Fitting a helical minibinder to an AraC effector-binding domain

A site that mixes aromatic rings with charged side chains and exposed backbone poses an awkward chemical problem. A binder gains by shielding the greasy surfaces from water, but pays for each polar group it buries without a partner. The AraC effector-binding domain-containing protein from the Terrabacteria group presents such a site.

The target sequence, which may be one domain of the full protein, is: MTYQVTVTDATARPTAVIAATTTWQEFPTLWKELLDEVWTCLRAAGIHHGCRNIMLYHDDVPHIEIGVELPHPCPLTGRVVPSTLPAGRAATTVHRGPYTGLASAHQAVLTWCTTQDLQPLGPRWEIYGPHHDDPTKTQTEVHWLLP

The starting design is a 76-residue minibinder: NRRKGRKPISPKEFREFLRDSAKAYKEKFPDDDKDEIKENVDFVLSILLFNGVYKVYDDPKEIAEHEKVFEDVVNE

Computed backbone of the complex, before any changes:
């Protein structure tokens, strides 16, 4: 798959998230539990659908934020807190297809940055588009923060 | 590539990890169907490949073995 990578001016998009410190061994069972907890909070506030899921990795530990884009404030409870996606220059692509290709999308961004003599700062995030019964139509934005 | 120091797990260790992940998902989300379970497994696989936990992702034999793990968990 060929990825088109662009530099964008990422905005500080408001989110509702749970922040966690985890390990790559723990991550596979943790991420869904945390996202479900965010959605339980949103449903209690009257939001049942229509928010894009997001994943933000601050570093390689990883320190993560998982939840949703939330452009309009709503009451948040428990561990769910308001946050934002990073703002500034970002190297960005859109992965089209099943999640098995996300690794290739991230790698394409990193490889492209190298060809441009750019060093990403570390933070990177994914914004997940609507679910499709045909996974070849699923779109996931991939962003890496630049200096 | 500046992501040094990571020690990838063996293909066998990764298959066991994938199996455990799929089972944990199925247990925790029993209303999810086969396609939703597969989507979760695919997401996890991609995250682990990206972060250097598992380095073998273009080998057709390894891909077939990962698919077999998924099918075994779904059919249990």
């Amino acid at each position: 798959m060929t990825y088109q990578v662009t530099v964008t001016d990422a905005t500080a998009r408001p989110t509702a998230v749970i922040a966690a410190t985890t390990t790559w061994q723990e991550f596979p069972t943790l991420w869904k539990e945390l996202l479900d907890e965010v959605w339980t909070c949103l449903r209690a506030a009257g939001i049942h659908h229509g928010c894009r899921n997001i994943m933000l990795y601050h570093d390689d530990v990883p320190h993560i934020e998982i939840g949703v884009e939330l452009p309009h404030p709503c009451p948040l409870t428990g561990r769910v807190v308001p946050s934002t996606l990073p703002a500034g220059r970002a190297a960005t692509t859109v992965h089209r297809g099943p999640y098995t290709g996300l690794a290739s999308a991230h790698q394409a961004v990193l490889t492209w940055c190298t060809t441009q003599d750019l060093q990403p700062l570390g933070p990177r995030w994914e914004i997940y588009g609507p679910h499709h019964d045909d996974p070849t139509k699923t779109q996931t934005e991939v962003h890496w923060l630049l200096p | 590539n500046r992501r040094k120091g990571r020690k990838p797990i063996s293909p066998k260790e990764f298959r066991e990890f994938l199996r455990d992940s799929a089972k944990a998902y199925k247990e925790k989300f029993p209303d999810d169907d086969k396609d939703e379970i597969k989507e979760n497994v695919d997401f996890v696989l991609s995250i682990l490949l990206f972060n250097g936990v598992y380095k073998v992702y273009d080998d057709p034999k390894e891909i077939a073995e990962h698919e077999k793990v998924f099918e075994d968990v779904v059919n249990e």

All structures and binding effects here are computed, and would need experiments to confirm them.

The binder lays its second helix across the site, while its first helix runs beside the target's Q25, P28, K32 and E33. Each mutant is made from, and compared with, the best design so far, called the parent sequence.

What happens with F17Q/I47F, one mutation in each of these helices? The mutant scores about level with the parent sequence and is not kept. Glutamine gives up the contact F17 makes with target Q25. At position 47, phenylalanine keeps isoleucine's contacts with target W24, F27 and Y57 and also reaches P62. A loss and a gain may cancel, or both may matter little.

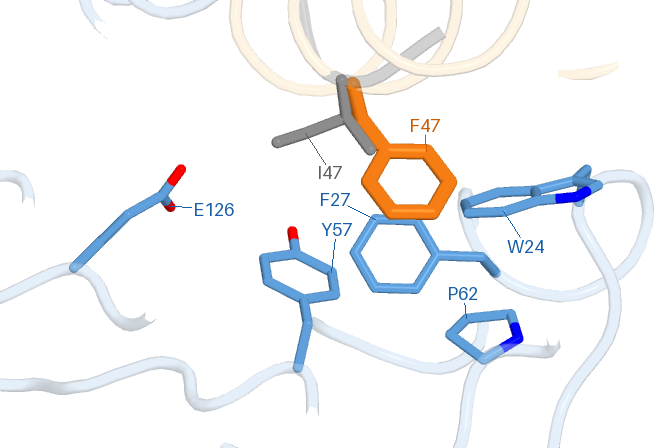
I47F beside target W24, F27, Y57 and P62, with the old side chain in gray, the new one in orange and target residues in blue. These views use one predicted model apiece and draw its polar contacts as dashes; the text goes by what most predictions agree on, which may be fewer bonds.

How does N51I fare, toward the end of the second helix? It is expected to hurt. N51 rests against target W24 and hydrogen bonds to target R124, a bond that isoleucine's side chain cannot make. That is a plausible cause, though the mutant cannot be placed on the target reliably enough to check.

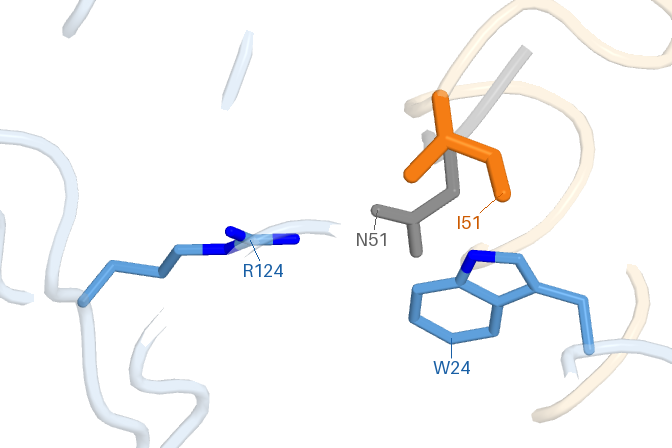
N51I with target W24 and R124.

What does a larger ring do next door, in F50W? The prediction hardly moves, and phenylalanine stays. Tryptophan lies against the same target residues, A103, H106 and W144, so there seems to be room for the extra bulk but little reward for it.

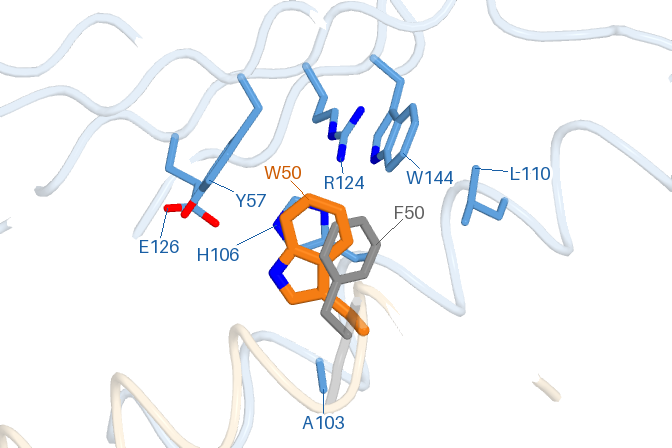
F50W among target residues including A103, H106 and W144.

What about D42Y, earlier in the same helix? This is a predicted loss. D42 sits against target T100, and the tyrosine mutant has no dependable bound model. The ring may be too large here, or the negative charge may be useful.

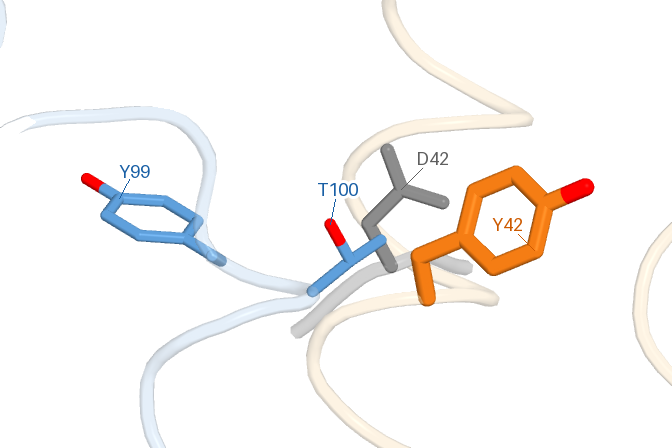
D42Y next to target Y99 and T100.

How does a different residue there behave, as part of D42N/L48G? This mutant also scores below the parent sequence, and its placement is uncertain. Asparagine keeps roughly the shape of aspartate without the charge, while glycine removes a leucine that grazes target W24 and may loosen the helix. Both mutants at position 42 lose the charge, but L48G could equally explain this result.

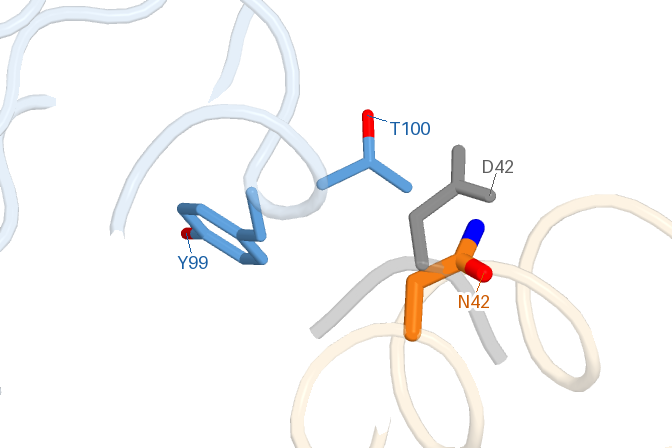
D42N next to target Y99 and T100.

What follows from S46M, in the middle of the second helix? Predicted binding suffers. S46 hydrogen bonds to the target backbone at Y99, L102 and A103, near the start of a helix, where backbone groups often lack partners. Methionine is longer and has no hydroxyl, so it probably cannot fill that role, and no reliable complex emerges.

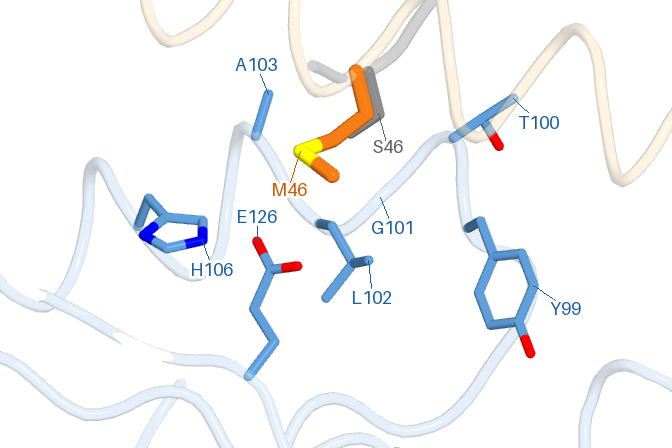
S46M with the target stretch from Y99 to A103, plus H106 and E126.

And methionine one turn earlier, in F43M? It too is expected to hurt. F43 nestles among target F27, W31, Y99, L102 and Y128, a largely aromatic pocket. The mutant's binding geometry is unresolved, but a flexible chain plausibly fills this space less well than a broad, rigid ring.

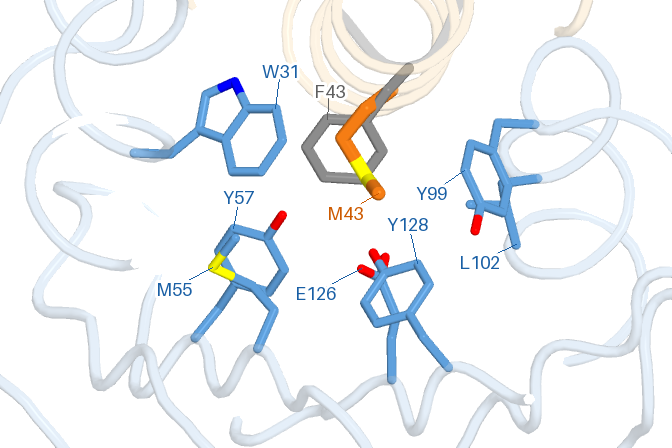
F43M among target residues including W31, Y99, L102 and Y128.

Does R6K, in the binder's opening loop, make a difference? No appreciable change is predicted, and arginine stays. R6 forms a salt bridge with target D60, whereas lysine finds no lasting partner. An ion pair on a loop is often worth little, because water competes for both charges, and that may be the case here.

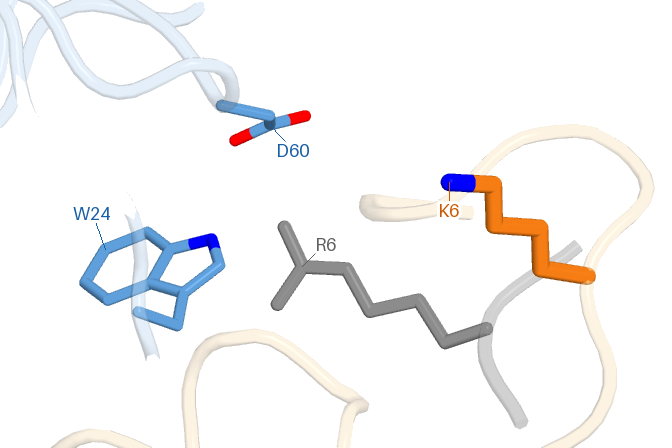
R6K with target W24 and D60.

What comes of L49F, back on the second helix? It brings a large predicted gain and becomes the parent sequence. Leucine only brushes target A103, while phenylalanine settles against it. Alanine's small side chain may leave a shallow surface that a flat ring covers well.

New contacts also appear farther away: binder Y25 meets target T29, binder D32 forms a salt bridge with target K32, and binder N40 meets target W31. This suggests that the whole binder seats a little differently.

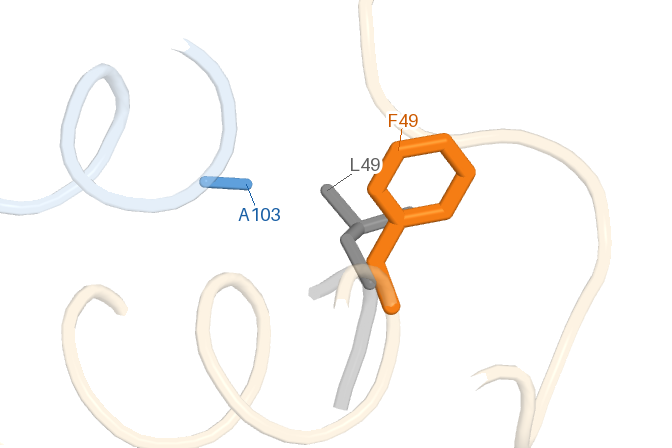
L49F beside target A103.

What is the effect of P11L/K55L, in the first and second helices? The pair scores above the parent sequence, and both leucines are carried forward. Neither position holds a steady contact with the target before or after, so contacts do not explain the gain. Leucine might stabilize the binder's own fold, but this mutant cannot show which mutation matters.

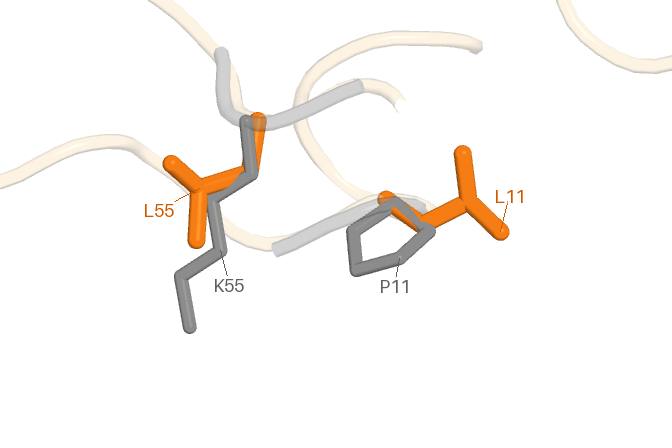
P11L and K55L, with no target residue close enough to be drawn.

How does E39D/F43L, with smaller side chains on the second helix, compare? It scores far below the parent sequence. E39 lies against target Y99, while aspartate only skims Y99 and H131. Leucine at position 43 still reaches target W31, Y99 and Y128 but loses F27 and L102. Elsewhere, binder I47 parts from target L102, and binder F50 from target Q107. Either mutation could contribute, although the earlier F43M result also suggests that this pocket prefers a ring.

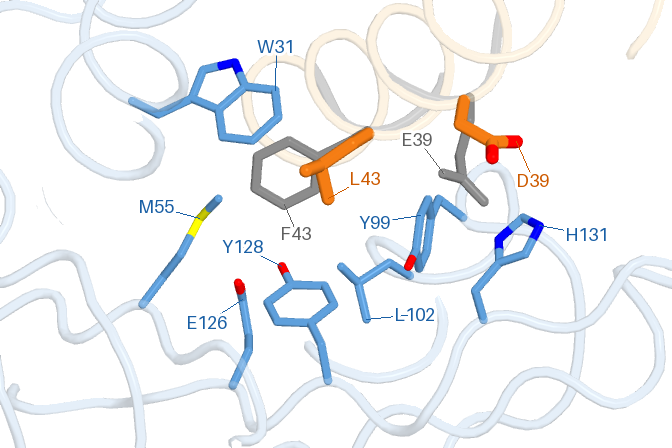
F43L and E39D with target residues including W31, Y99, L102, Y128 and H131.

What about Y25Q/F29W, in the first helix and the loop after it? The result is a large predicted loss. Y25 leans on target T29 and K32, whereas glutamine makes only glancing contact with P28 and K32. Tryptophan at position 29 keeps target K32 and E33, loses T29 and adds a hydrogen bond to D36, while binder F49 gains contact with target A103. These additions apparently do not make up for the lost packing, though the two mutations cannot be judged separately.

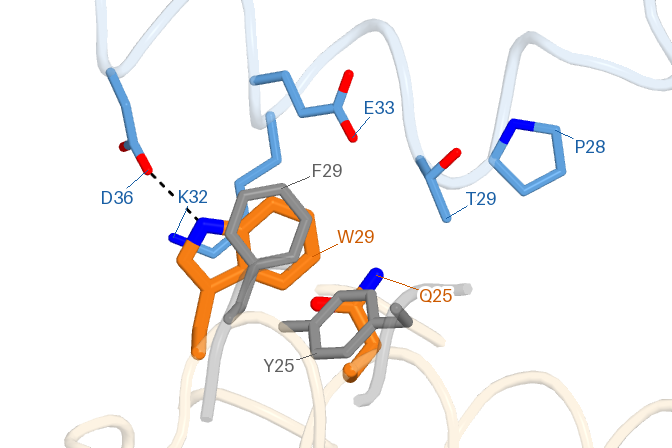
F29W and Y25Q with target P28, T29, K32, E33 and D36.

Where does L48K/F50G leave the design? It is expected to hurt badly, and the mutant has no trustworthy bound arrangement. In the parent sequence, L48 touches target W24, and F50 spreads across target A103, H106, Q107, L110 and W144. Lysine puts a charge at a hydrophobic contact and glycine removes the ring altogether, so either could be costly.

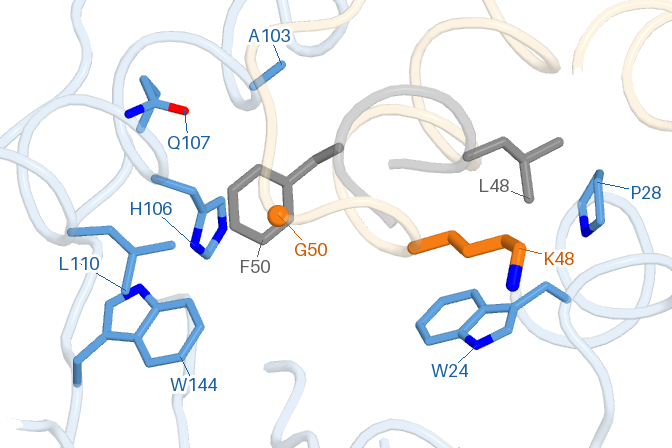
F50G and L48K with target residues including W24, A103, H106, L110 and W144.

What if leucine is exchanged for its isomer, in L48I? The predicted loss is large. The side chain's contact moves from target W24 to P28. Binder F17 shifts the opposite way, binder V53 loses target W24, and binder S46 gains contact with target T100. Isoleucine branches closer to the backbone, which may suit this helical position poorly, but such modest rearrangements do not fully explain the size of the loss.

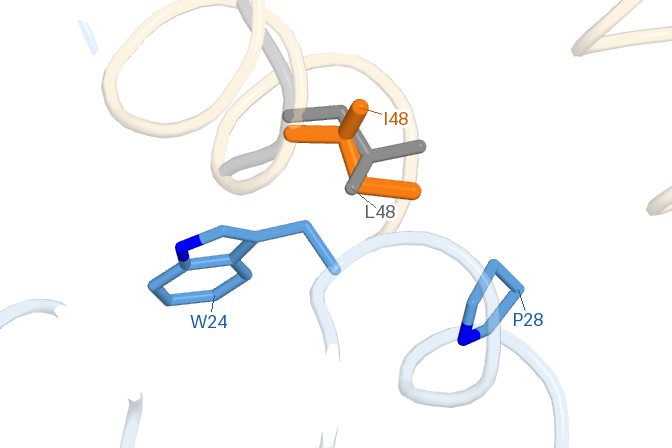
L48I with target W24 and P28.

How does S46L turn out? It falls far below the parent sequence in the prediction, with no credible model of the complex. Leucine's side chain cannot replace serine's hydrogen bonds to the backbone of target Y99, L102 and A103. Together with S46M, this suggests a tight polar niche that does not accept hydrophobic bulk.

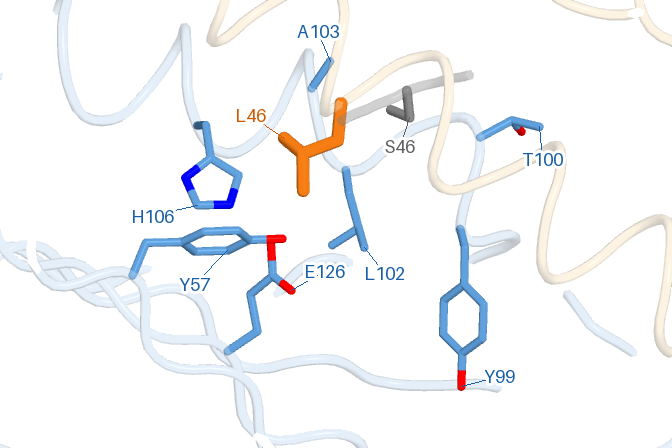
S46L among target residues including Y99, T100, L102 and A103.

What does N40G do, early in the second helix? It is expected to help, and it joins the parent sequence. Asparagine presses against target W31, which glycine scarcely reaches, and binder Y25 now contacts that tryptophan. Binder K28 also gains target T29, binder F17 trades target P28 for W24, and binder V53 loses target W24.

Glycine usually costs a helix some stability, but removing the side chain may let the first helix settle closer to target W31. The F17 and V53 shifts also occur with L48I, so they are unlikely to explain the gain by themselves.

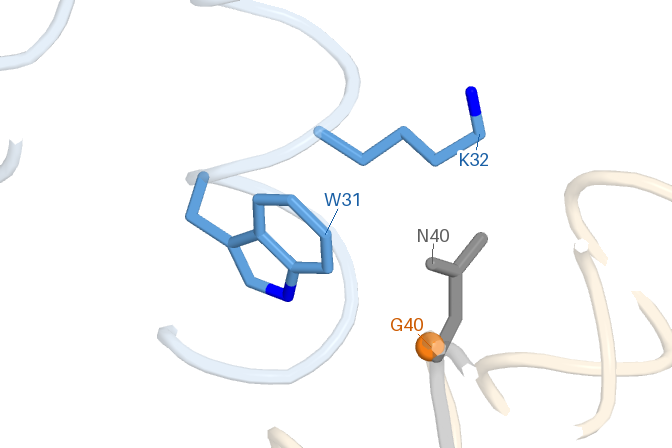
N40G beside target W31 and K32.

What is the outcome of F29I/S46D? The pair is expected to hurt greatly, and its position on the target is unclear. Isoleucine replaces a loop ring that lies along target T29, K32 and E33. Aspartate is polar, but it is larger than serine and brings a charge into the niche by the target backbone. A poor fit there would agree with the other mutants at position 46, although F29I may share the responsibility.

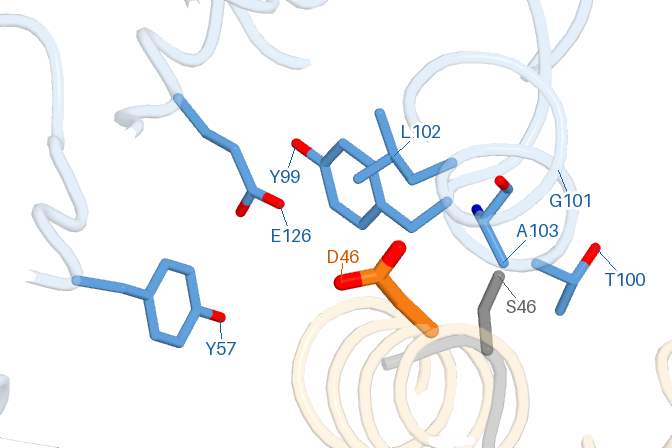
S46D with the target stretch from Y99 to A103, plus Y57 and E126.

What happens when L55K restores the original lysine? It gives a large predicted loss, so leucine stays. In the current parent sequence, L55 lightly brushes target D60, L110 and R124, and the mutant has no reliable bound structure. Lysine might be repelled by target R124 or support the binder's fold less well. This reversal indicates that leucine matters at position 55 in the present background, while the contribution of P11L remains unknown.

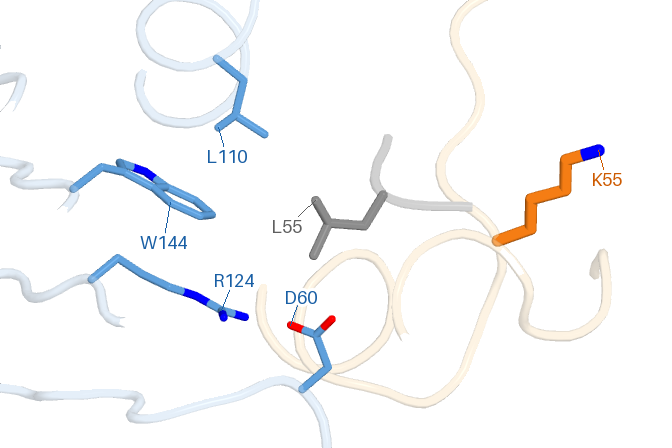
L55K laid onto the parent sequence's pose, with target D60, L110, R124 and W144.

The best design overall carries P11L/N40G/L49F/K55L. It scores far above the starting design, and its interface is predicted with confidence.

Its sequence is: NRRKGRKPISLKEFREFLRDSAKAYKEKFPDDDKDEIKEGVDFVLSILFFNGVYLVYDDPKEIAEHEKVFEDVVNE

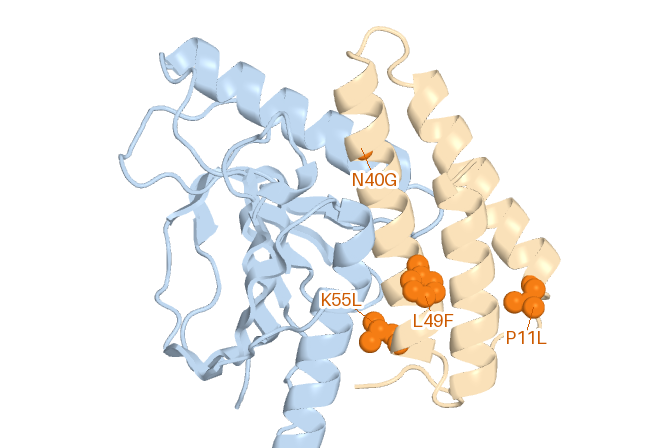
The whole final complex, with the target in pale blue, the binder in pale orange and the side chains that differ from the start as orange spheres.

Against this target, the predictions favor a helix with a hydrophobic face and a few precisely placed polar groups. Binder F43 supplies a ring for the pocket around target W31, Y99 and Y128, F49 covers target A103, and F50 lies against target H106 and W144, where tryptophan does about as well. Binder I47 and L48 provide hydrophobic contact with target W24, with leucine strongly preferred to isoleucine at position 48. Among these, the models favor a small serine at 46 to bond with the target backbone and asparagine at 51 to bond with target R124.

Around that core, the predictions favor glycine at binder position 40 and leucine at 55, and support keeping aspartate at 42. Binder E39 and the rings of Y25 and F29 also look worth keeping, though that evidence comes from paired mutations. The changes to avoid are bulk at position 46, an aliphatic replacement at 43 or 51, lysine at 55, and probably stripping the hydrophobic side chains from 48 and 50.